User: The target is an Nlp family transcriptional regulator from Pseudovibrio.

Target sequence: MTHTREDDMDSAEILFLLRKAGRSYAFVDRTYTLPKGTAVNTARQPHPRGEQALAKVLGLSPLNIWPSRYDASTGERLSPQPLENYRTQRILAQRQNVTPDLTCEAAA

Starting nanobody, numbered sequentially: QVQLVESGGGLVQPGRSLRLSCAASGYDFDILYMAWYRQAPGKQRELVASILITGRINYADSVKGRFTISRDNGKNTVYLQMNSLKPEDTAVYYCNVGYGEYWGQGTQVTVSS

Predicted starting complex, target first:
């Protein structure tokens, strides 16, 4: 079964879970040596290192958090990611009515 | 230190029911993920059911409609109600807390005539 972005946890739900675990987005960045703001940006769009870091801190699999970014049957991260998972690409595609040019998947 | 106390396993006839319980203690914060896995002889450990603190639940296809996972957040306890048991459900059932972090000792479930 293919999941859509609507099945993913949003940044508010992730923050709620982080707080229940006594943590924060900033804690995730520091603990996993990520650029400042990376964990919160990972809630908005795909970021492989941020996904692993958040999942580890929460004690969840990345599939539990972002079903749309992973294959439900194998648990493997989708490569390439569905274009709808990139907020800026969706905006660019709608404006230009063309496939957006994706130059960096790991952009924070 | 985290401790998991499992109970409820046993030997039952096909078509009968068992209820597994697993109580977690020593976890510093709220437990976000609780799950049951099982391992039959000669097979890899497989997910049976998982439940998040938010109420999000997943089941293996082989147990949907027969098994029900639930949790009591006040007691940090996860349950697995296993109905309509089949011989192929025979396995050691393991409680898991924190997506692969902590495992119980396992409880044997045997379904046999």
């Amino acid at each position: 079964m293919t999941h859509t972005r609507e099945d993913d946890m949003d940044s508010a739900e992730i923050l709620f879970l982080l707080r229940k675990a006594g943590r924060s987005y900033a804690f995730v960045d520091r603990t996993y040596t990520l650029p400042k703001g990376t964990a919160v940006n990972t809630a908005r769009q795909p970021h492989p290192r941020g996904e692993q870091a958040l999942a580890k801190v929460l004690g969840l699999s990345p599939l539990n958090i972002w079903p749309s970014r992973y294959d439900a049957s194998t648990g493997e991260r989708l490569s390439p990611q569905p274009l709808e998972n990139y907020r800026t690409q969706r905006i660019l595609a709608q404006r230009q009515n063309v496939t957006p040019d994706l130059t960096c998947e790991a952009a924070a | 230190q985290v401790q998991l106390v499992e109970s409820g396993g046993g030997l039952v006839q096909p078509g009968r029911s068992l209820r597994l319980s697993c109580a977690a203690s020593g976890y510093d914060f709220d437990i976000l993920y609780m799950a049951w896995y099982r391992q039959a002889p000669g097979k890899q450990r497989e997910l049976v059911a998982s439940i998040l603190i938010t109420g999000r639940i997943n089941y293996a296809d082989s147990v949907k409609g027969r098994f029900t996972i639930s949790r009591d957040n006040g007691k940090n306890t996860v349950y697995l109600q296993m109905n309509s048991l089949k011989p192929e459900d025979t396995a050691v059932y393991y409680c898991n807390v924190g997506y692969g972090e902590y495992w119980g000792q396992g409880t044997q479930v045997t379904v046999s005539s």

Expert: Every structure here is a model, and every binding outcome is predicted from those models rather than measured.

User: What does Leu32Phe in the binder's CDR1 do?

Expert: Predicted affinity falls, so the start remains the reference. Neither design docks convincingly, which leaves the loss uncertain and unexplained by contacts.

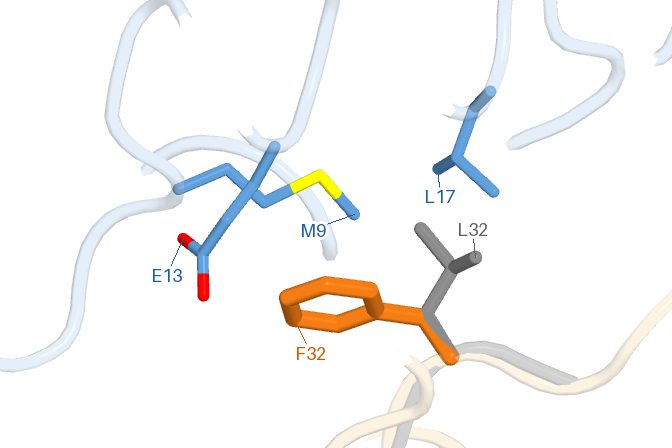
Leu32Phe near target Met9, Glu13 and Leu17, with the old binder superposed on the new pose, the old side chain gray, the new orange and target residues blue. Here and below, any dashes link polar atoms that lie close in one sampled model; the discussion ignores those that don't recur across predictions.

User: And Gly98Lys in CDR3?

Expert: The predicted gain is large, and this mutant becomes the reference. A credible pose emerges, with Lys98 against target Gly59. Replacing glycine adds packing surface and may steady the loop.

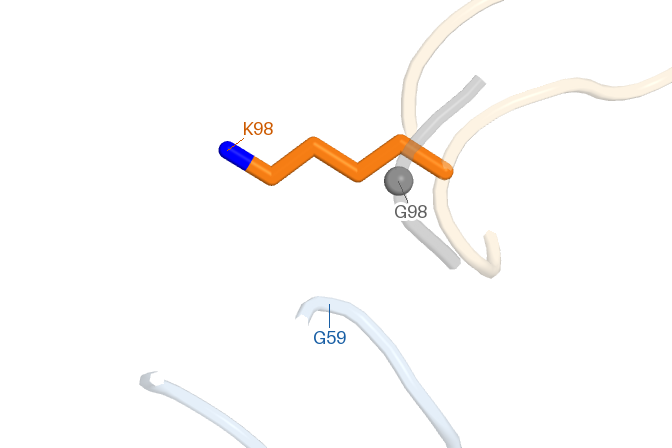
Gly98Lys beside target Gly59.

User: What about Leu52Ile with Tyr59Met, both in CDR2?

Expert: Predicted affinity rises, and both carry forward. Leu52 only grazes target Met9 and Leu60, whereas Ile52 rests against target Leu17, Leu60 and Asn64. Binder position 59 makes no consistent contact with either side chain.

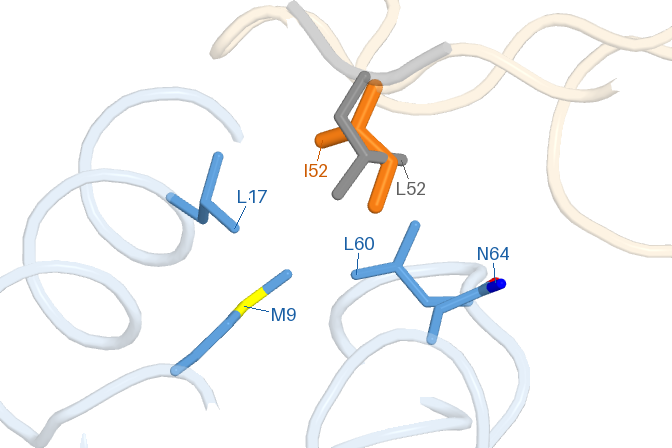
Leu52Ile among target Met9, Leu17, Leu60 and Asn64.

User: What happens with Ile52Leu, keeping Met59?

Expert: It gives a predicted loss, so Ile52 stays. Leucine merely brushes target Met9, Leu60 and Asn64, and binder Thr54 loses its hydrogen bond to target Glu13 and its packing on Leu17. This isolates position 52, where branching nearer the backbone seems to fit better.

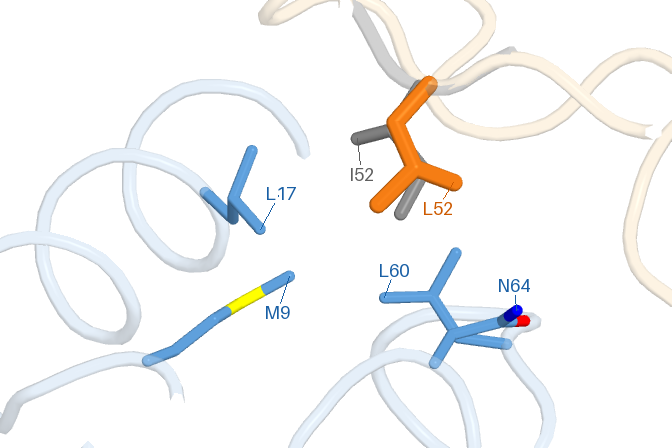
Ile52Leu with target Met9, Leu17, Leu60 and Asn64.

User: How does Thr54Leu in CDR2 fare?

Expert: Predicted affinity drops, and Thr54 is kept. Both residues touch target Phe16 and Leu17, but leucine lies against Glu13 without threonine's hydrogen bond, probably a poor trade beside a carboxylate. Binder Ile52 also loses its packing on target Leu17, as does Arg56 on Glu13.

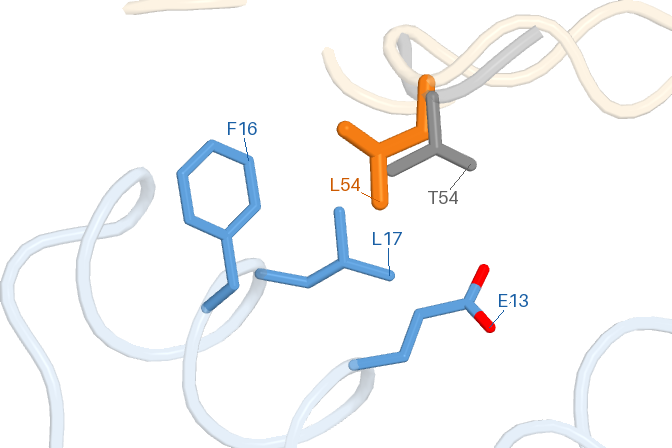
Thr54Leu beside target Glu13, Phe16 and Leu17.

User: And Phe29Asp with Leu32Phe, in CDR1?

Expert: Together they bring a predicted gain and form the new reference. Position 29 gives up target Ala21 and Gly22, while the larger Phe32 adds Lys20 and Ala21 to leucine's contacts with target Leu17 and Leu58. Binder Ser50 gains a hydrogen bond to target Asn64, though Thr54 loses its bond to Glu13. Leu32Phe's earlier loss came in a different background, so the credit cannot be assigned.

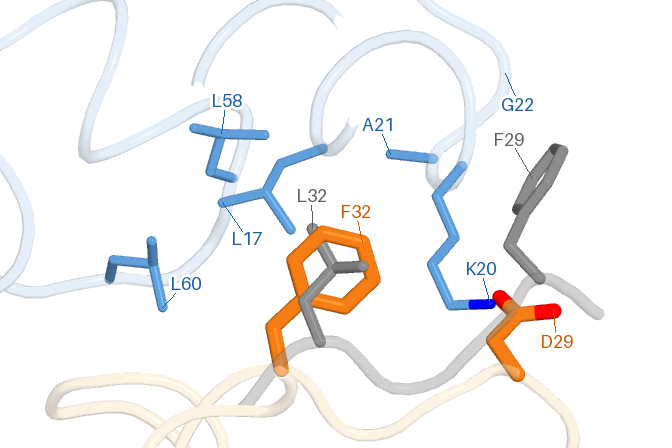
Phe29Asp and Leu32Phe near target Leu17, Lys20, Ala21, Gly22 and Leu58.

User: What about Ile53Glu in CDR2 with Lys98Thr?

Expert: Predicted affinity falls sharply, and both are discarded. The reference sets Ile53 against target Lys20 and Lys98 against Gly59, but the mutant has no reliable pose. Glutamate could in principle pair with Lys20, yet nothing here shows it doing so.

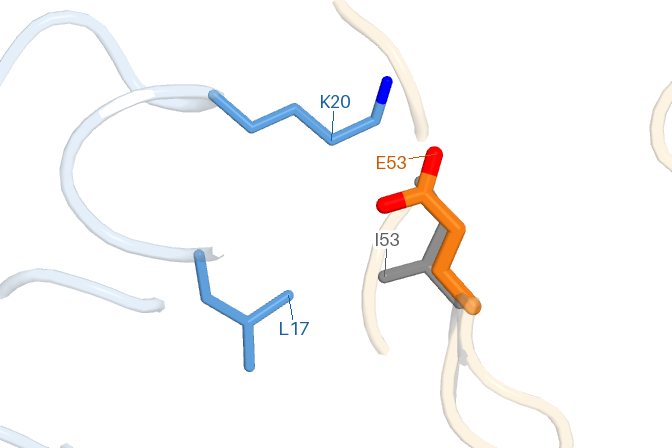
Ile53Glu superposed on the reference pose, near target Leu17 and Lys20.

User: And Phe32Val with Arg56Lys, the latter in CDR2?

Expert: A large predicted loss leaves the reference unchanged. Valine trades the ring's broad contact for target Leu60 alone. Arg56 forms a salt bridge with target Glu13, hydrogen-bonds to the Asp7 backbone and leans on Met9, whereas lysine just skims Asn64. Keeping the charge does not preserve that network here.

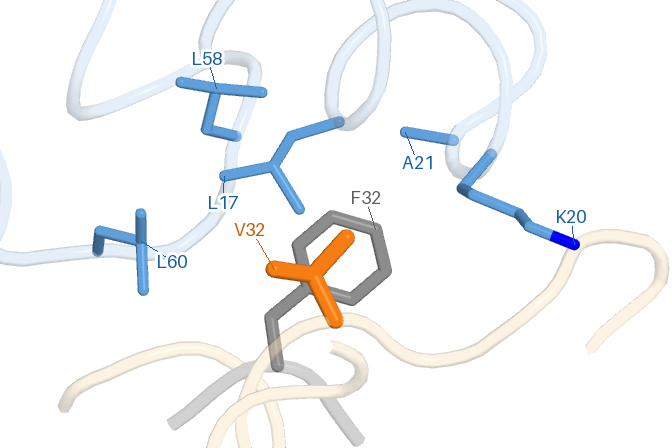
Phe32Val near target Leu17, Lys20, Ala21, Leu58 and Leu60.

User: What does Ile53Gln do alongside Tyr99Phe in CDR3?

Expert: Predicted affinity plunges, so neither is adopted. In the reference, Ile53 meets target Lys20, while Tyr99 covers target Leu60 and Ser61 and shares a backbone hydrogen bond with Gly59. The mutant has no dependable pose. Polarity at 53 may be to blame, but so may the missing hydroxyl at 99.

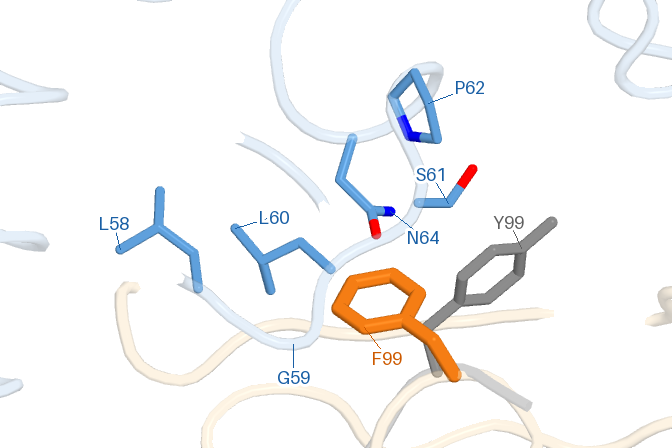
Tyr99Phe superposed on the reference pose, near target Gly59, Leu60 and Ser61.

User: How about Phe32Ile with Ile53Leu?

Expert: This pair becomes the reference with a predicted gain. Ile32 keeps target Leu17 and Leu58 and exchanges Lys20 and Ala21 for Leu60, while Leu53 adds Leu17 to its Lys20 contact. Binder Thr54 regains its bond to target Glu13, although several contacts with Asn64 disappear. The two aliphatic side chains plausibly suit this leucine patch together.

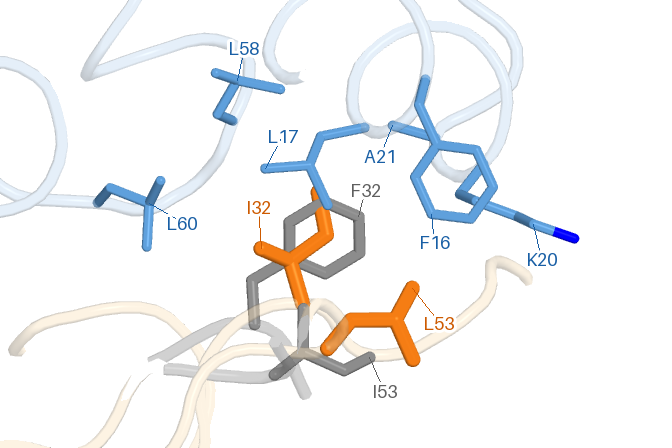
Phe32Ile and Ile53Leu among target Leu17, Lys20, Ala21, Leu58 and Leu60.

User: And Lys98Leu?

Expert: Predicted affinity holds level, and Lys98 stays. Leucine lies against target Gly59 as lysine does, suggesting that side-chain bulk matters more here than charge.

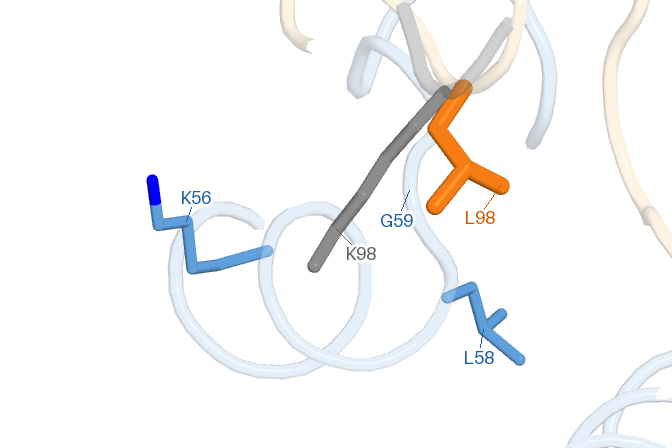
Lys98Leu near target Lys56, Leu58 and Gly59.

User: What follows from Ile32Asn with Lys98Gly?

Expert: A steep predicted loss, and neither carries forward. Asn32 hydrogen-bonds to the backbone of target Leu58 but gives up packing on Leu17 and Leu58. Gly98 hardly reaches target Gly59, and binder Tyr99 loses its backbone bond there. The new polar contact apparently cannot offset these losses.

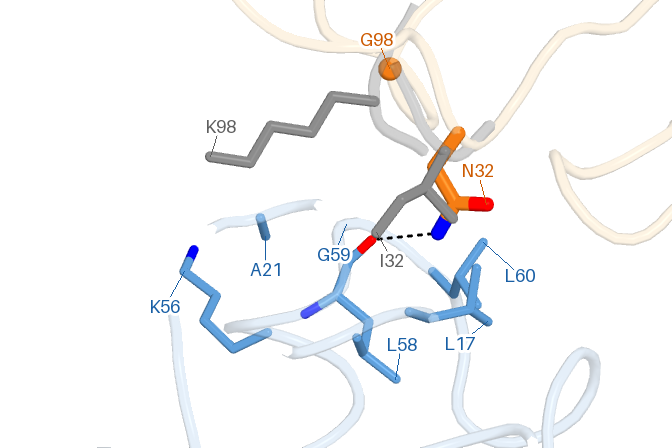
Ile32Asn and Lys98Gly near target Leu17, Leu58, Gly59 and Leu60.

User: And Asp30Gln in CDR1 with Arg56Thr?

Expert: Predicted affinity declines, so the reference stands. Neutral Gln30 still touches target Lys20 but lacks aspartate's salt bridge. Thr56 loses arginine's hold on target Asp7, Met9 and Glu13. Either missing charge pair could contribute.

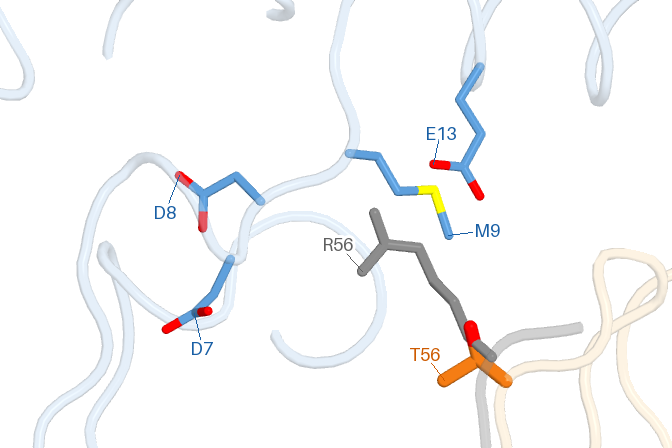
Arg56Thr near target Asp7, Met9 and Glu13.

User: What about Asp29Ala with Ile52Val?

Expert: Predicted affinity is essentially unchanged, and the reference is retained. Ala29 leaves target Ala21 and grazes Lys20. Val52 keeps target Leu60 but loses Met9, while binder Arg56 gains a hydrogen bond to the target's Asp8 backbone. Valine shares isoleucine's branching, which may explain the tolerance.

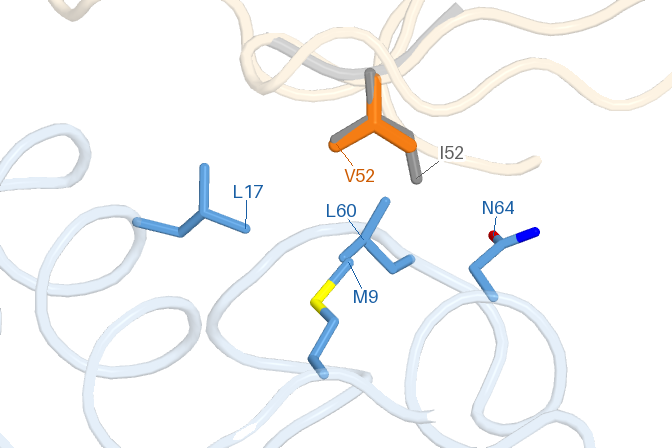
Ile52Val among target Met9, Leu17, Leu60 and Asn64.

User: And Asp29Ile with Arg56His?

Expert: The result is a predicted loss, and both are dropped. Ile29 touches target Ala21 just as aspartate does. His56 hydrogen-bonds to target Glu13 but lacks the salt bridge and the Asp7 and Met9 contacts, making this shorter, mostly neutral side chain the likelier cause.

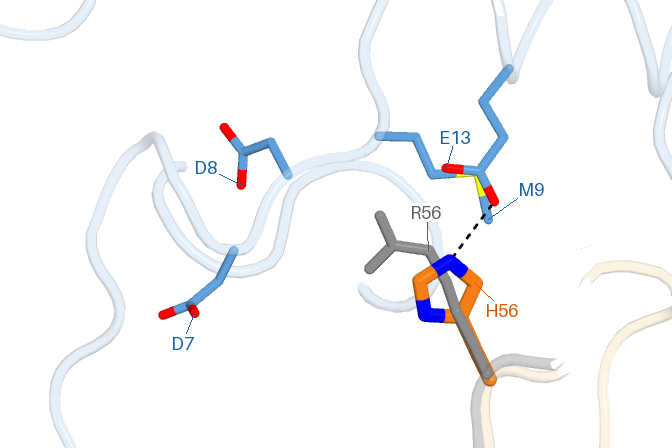
Arg56His near target Asp7, Met9 and Glu13.

User: How does Ile32Pro with Thr54Ile fare?

Expert: Predicted affinity falls, leaving the reference in place. The pose shifts, with Pro32 meeting target Gly59 instead of the leucine patch, and binder Asp30 no longer packing on target Lys20. Ile54 keeps target Phe16 and Leu17 but has no hydroxyl to offer Glu13.

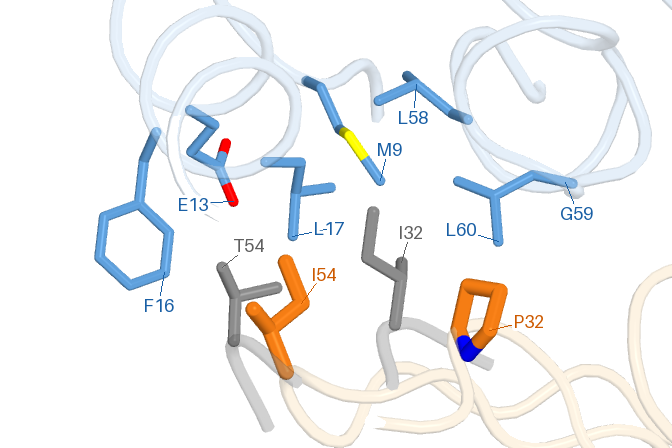
Ile32Pro and Thr54Ile near target Glu13, Phe16, Leu17, Gly59 and Leu60.

User: And Ile32Thr with Arg56Gly?

Expert: The predicted loss is large, so neither is kept. The smaller, more polar Thr32 retains target Leu17 and Leu60 but loses Leu58, and Gly56 forfeits all of arginine's contacts. Both probably contribute.

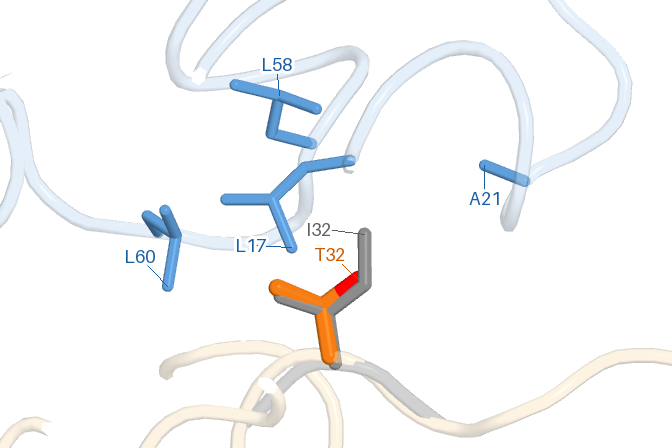
Ile32Thr near target Leu17, Leu58 and Leu60.

User: Which design is best overall?

Expert: The reference established by Phe32Ile with Ile53Leu, which has a confidently modeled interface and a large predicted gain over the start. Its replacements relative to the start are Phe29Asp, Leu32Ile, Leu52Ile, Ile53Leu, Tyr59Met and Gly98Lys.

Final sequence: QVQLVESGGGLVQPGRSLRLSCAASGYDDDIIYMAWYRQAPGKQRELVASIILTGRINMADSVKGRFTISRDNGKNTVYLQMNSLKPEDTAVYYCNVKYGEYWGQGTQVTVSS

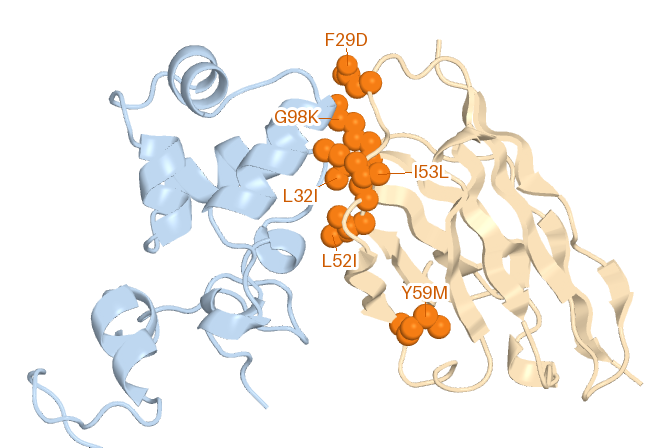
The whole final complex, with the target pale blue, the binder pale orange and side chains that differ from the start as orange spheres.

User: What does this target want from a binder?

Expert: The predictions favor hydrophobic packing around target Leu17, Leu58 and Leu60, supplied by binder Ile32, Leu53 and a beta-branched residue at 52, with Tyr33 also on Leu60. Around that patch they favor matched polar partners: binder Asp30 for target Lys20, Thr54's hydroxyl for Glu13, and Arg56 spanning Glu13, Met9 and the Asp7 backbone. In CDR3, lysine or leucine at 98 covers target Gly59, and Tyr99 adds a backbone hydrogen bond and packing on Leu60 and Ser61. Binder position 29 looks more permissive.

The predictions disfavor leucine at 52 or 54 and glycine at 98, each compared in isolation. They also argue against small or polar residues at 32, polar residues at 53, and replacing Asp30, Arg56 or Tyr99, though that evidence comes from paired replacements and is less certain.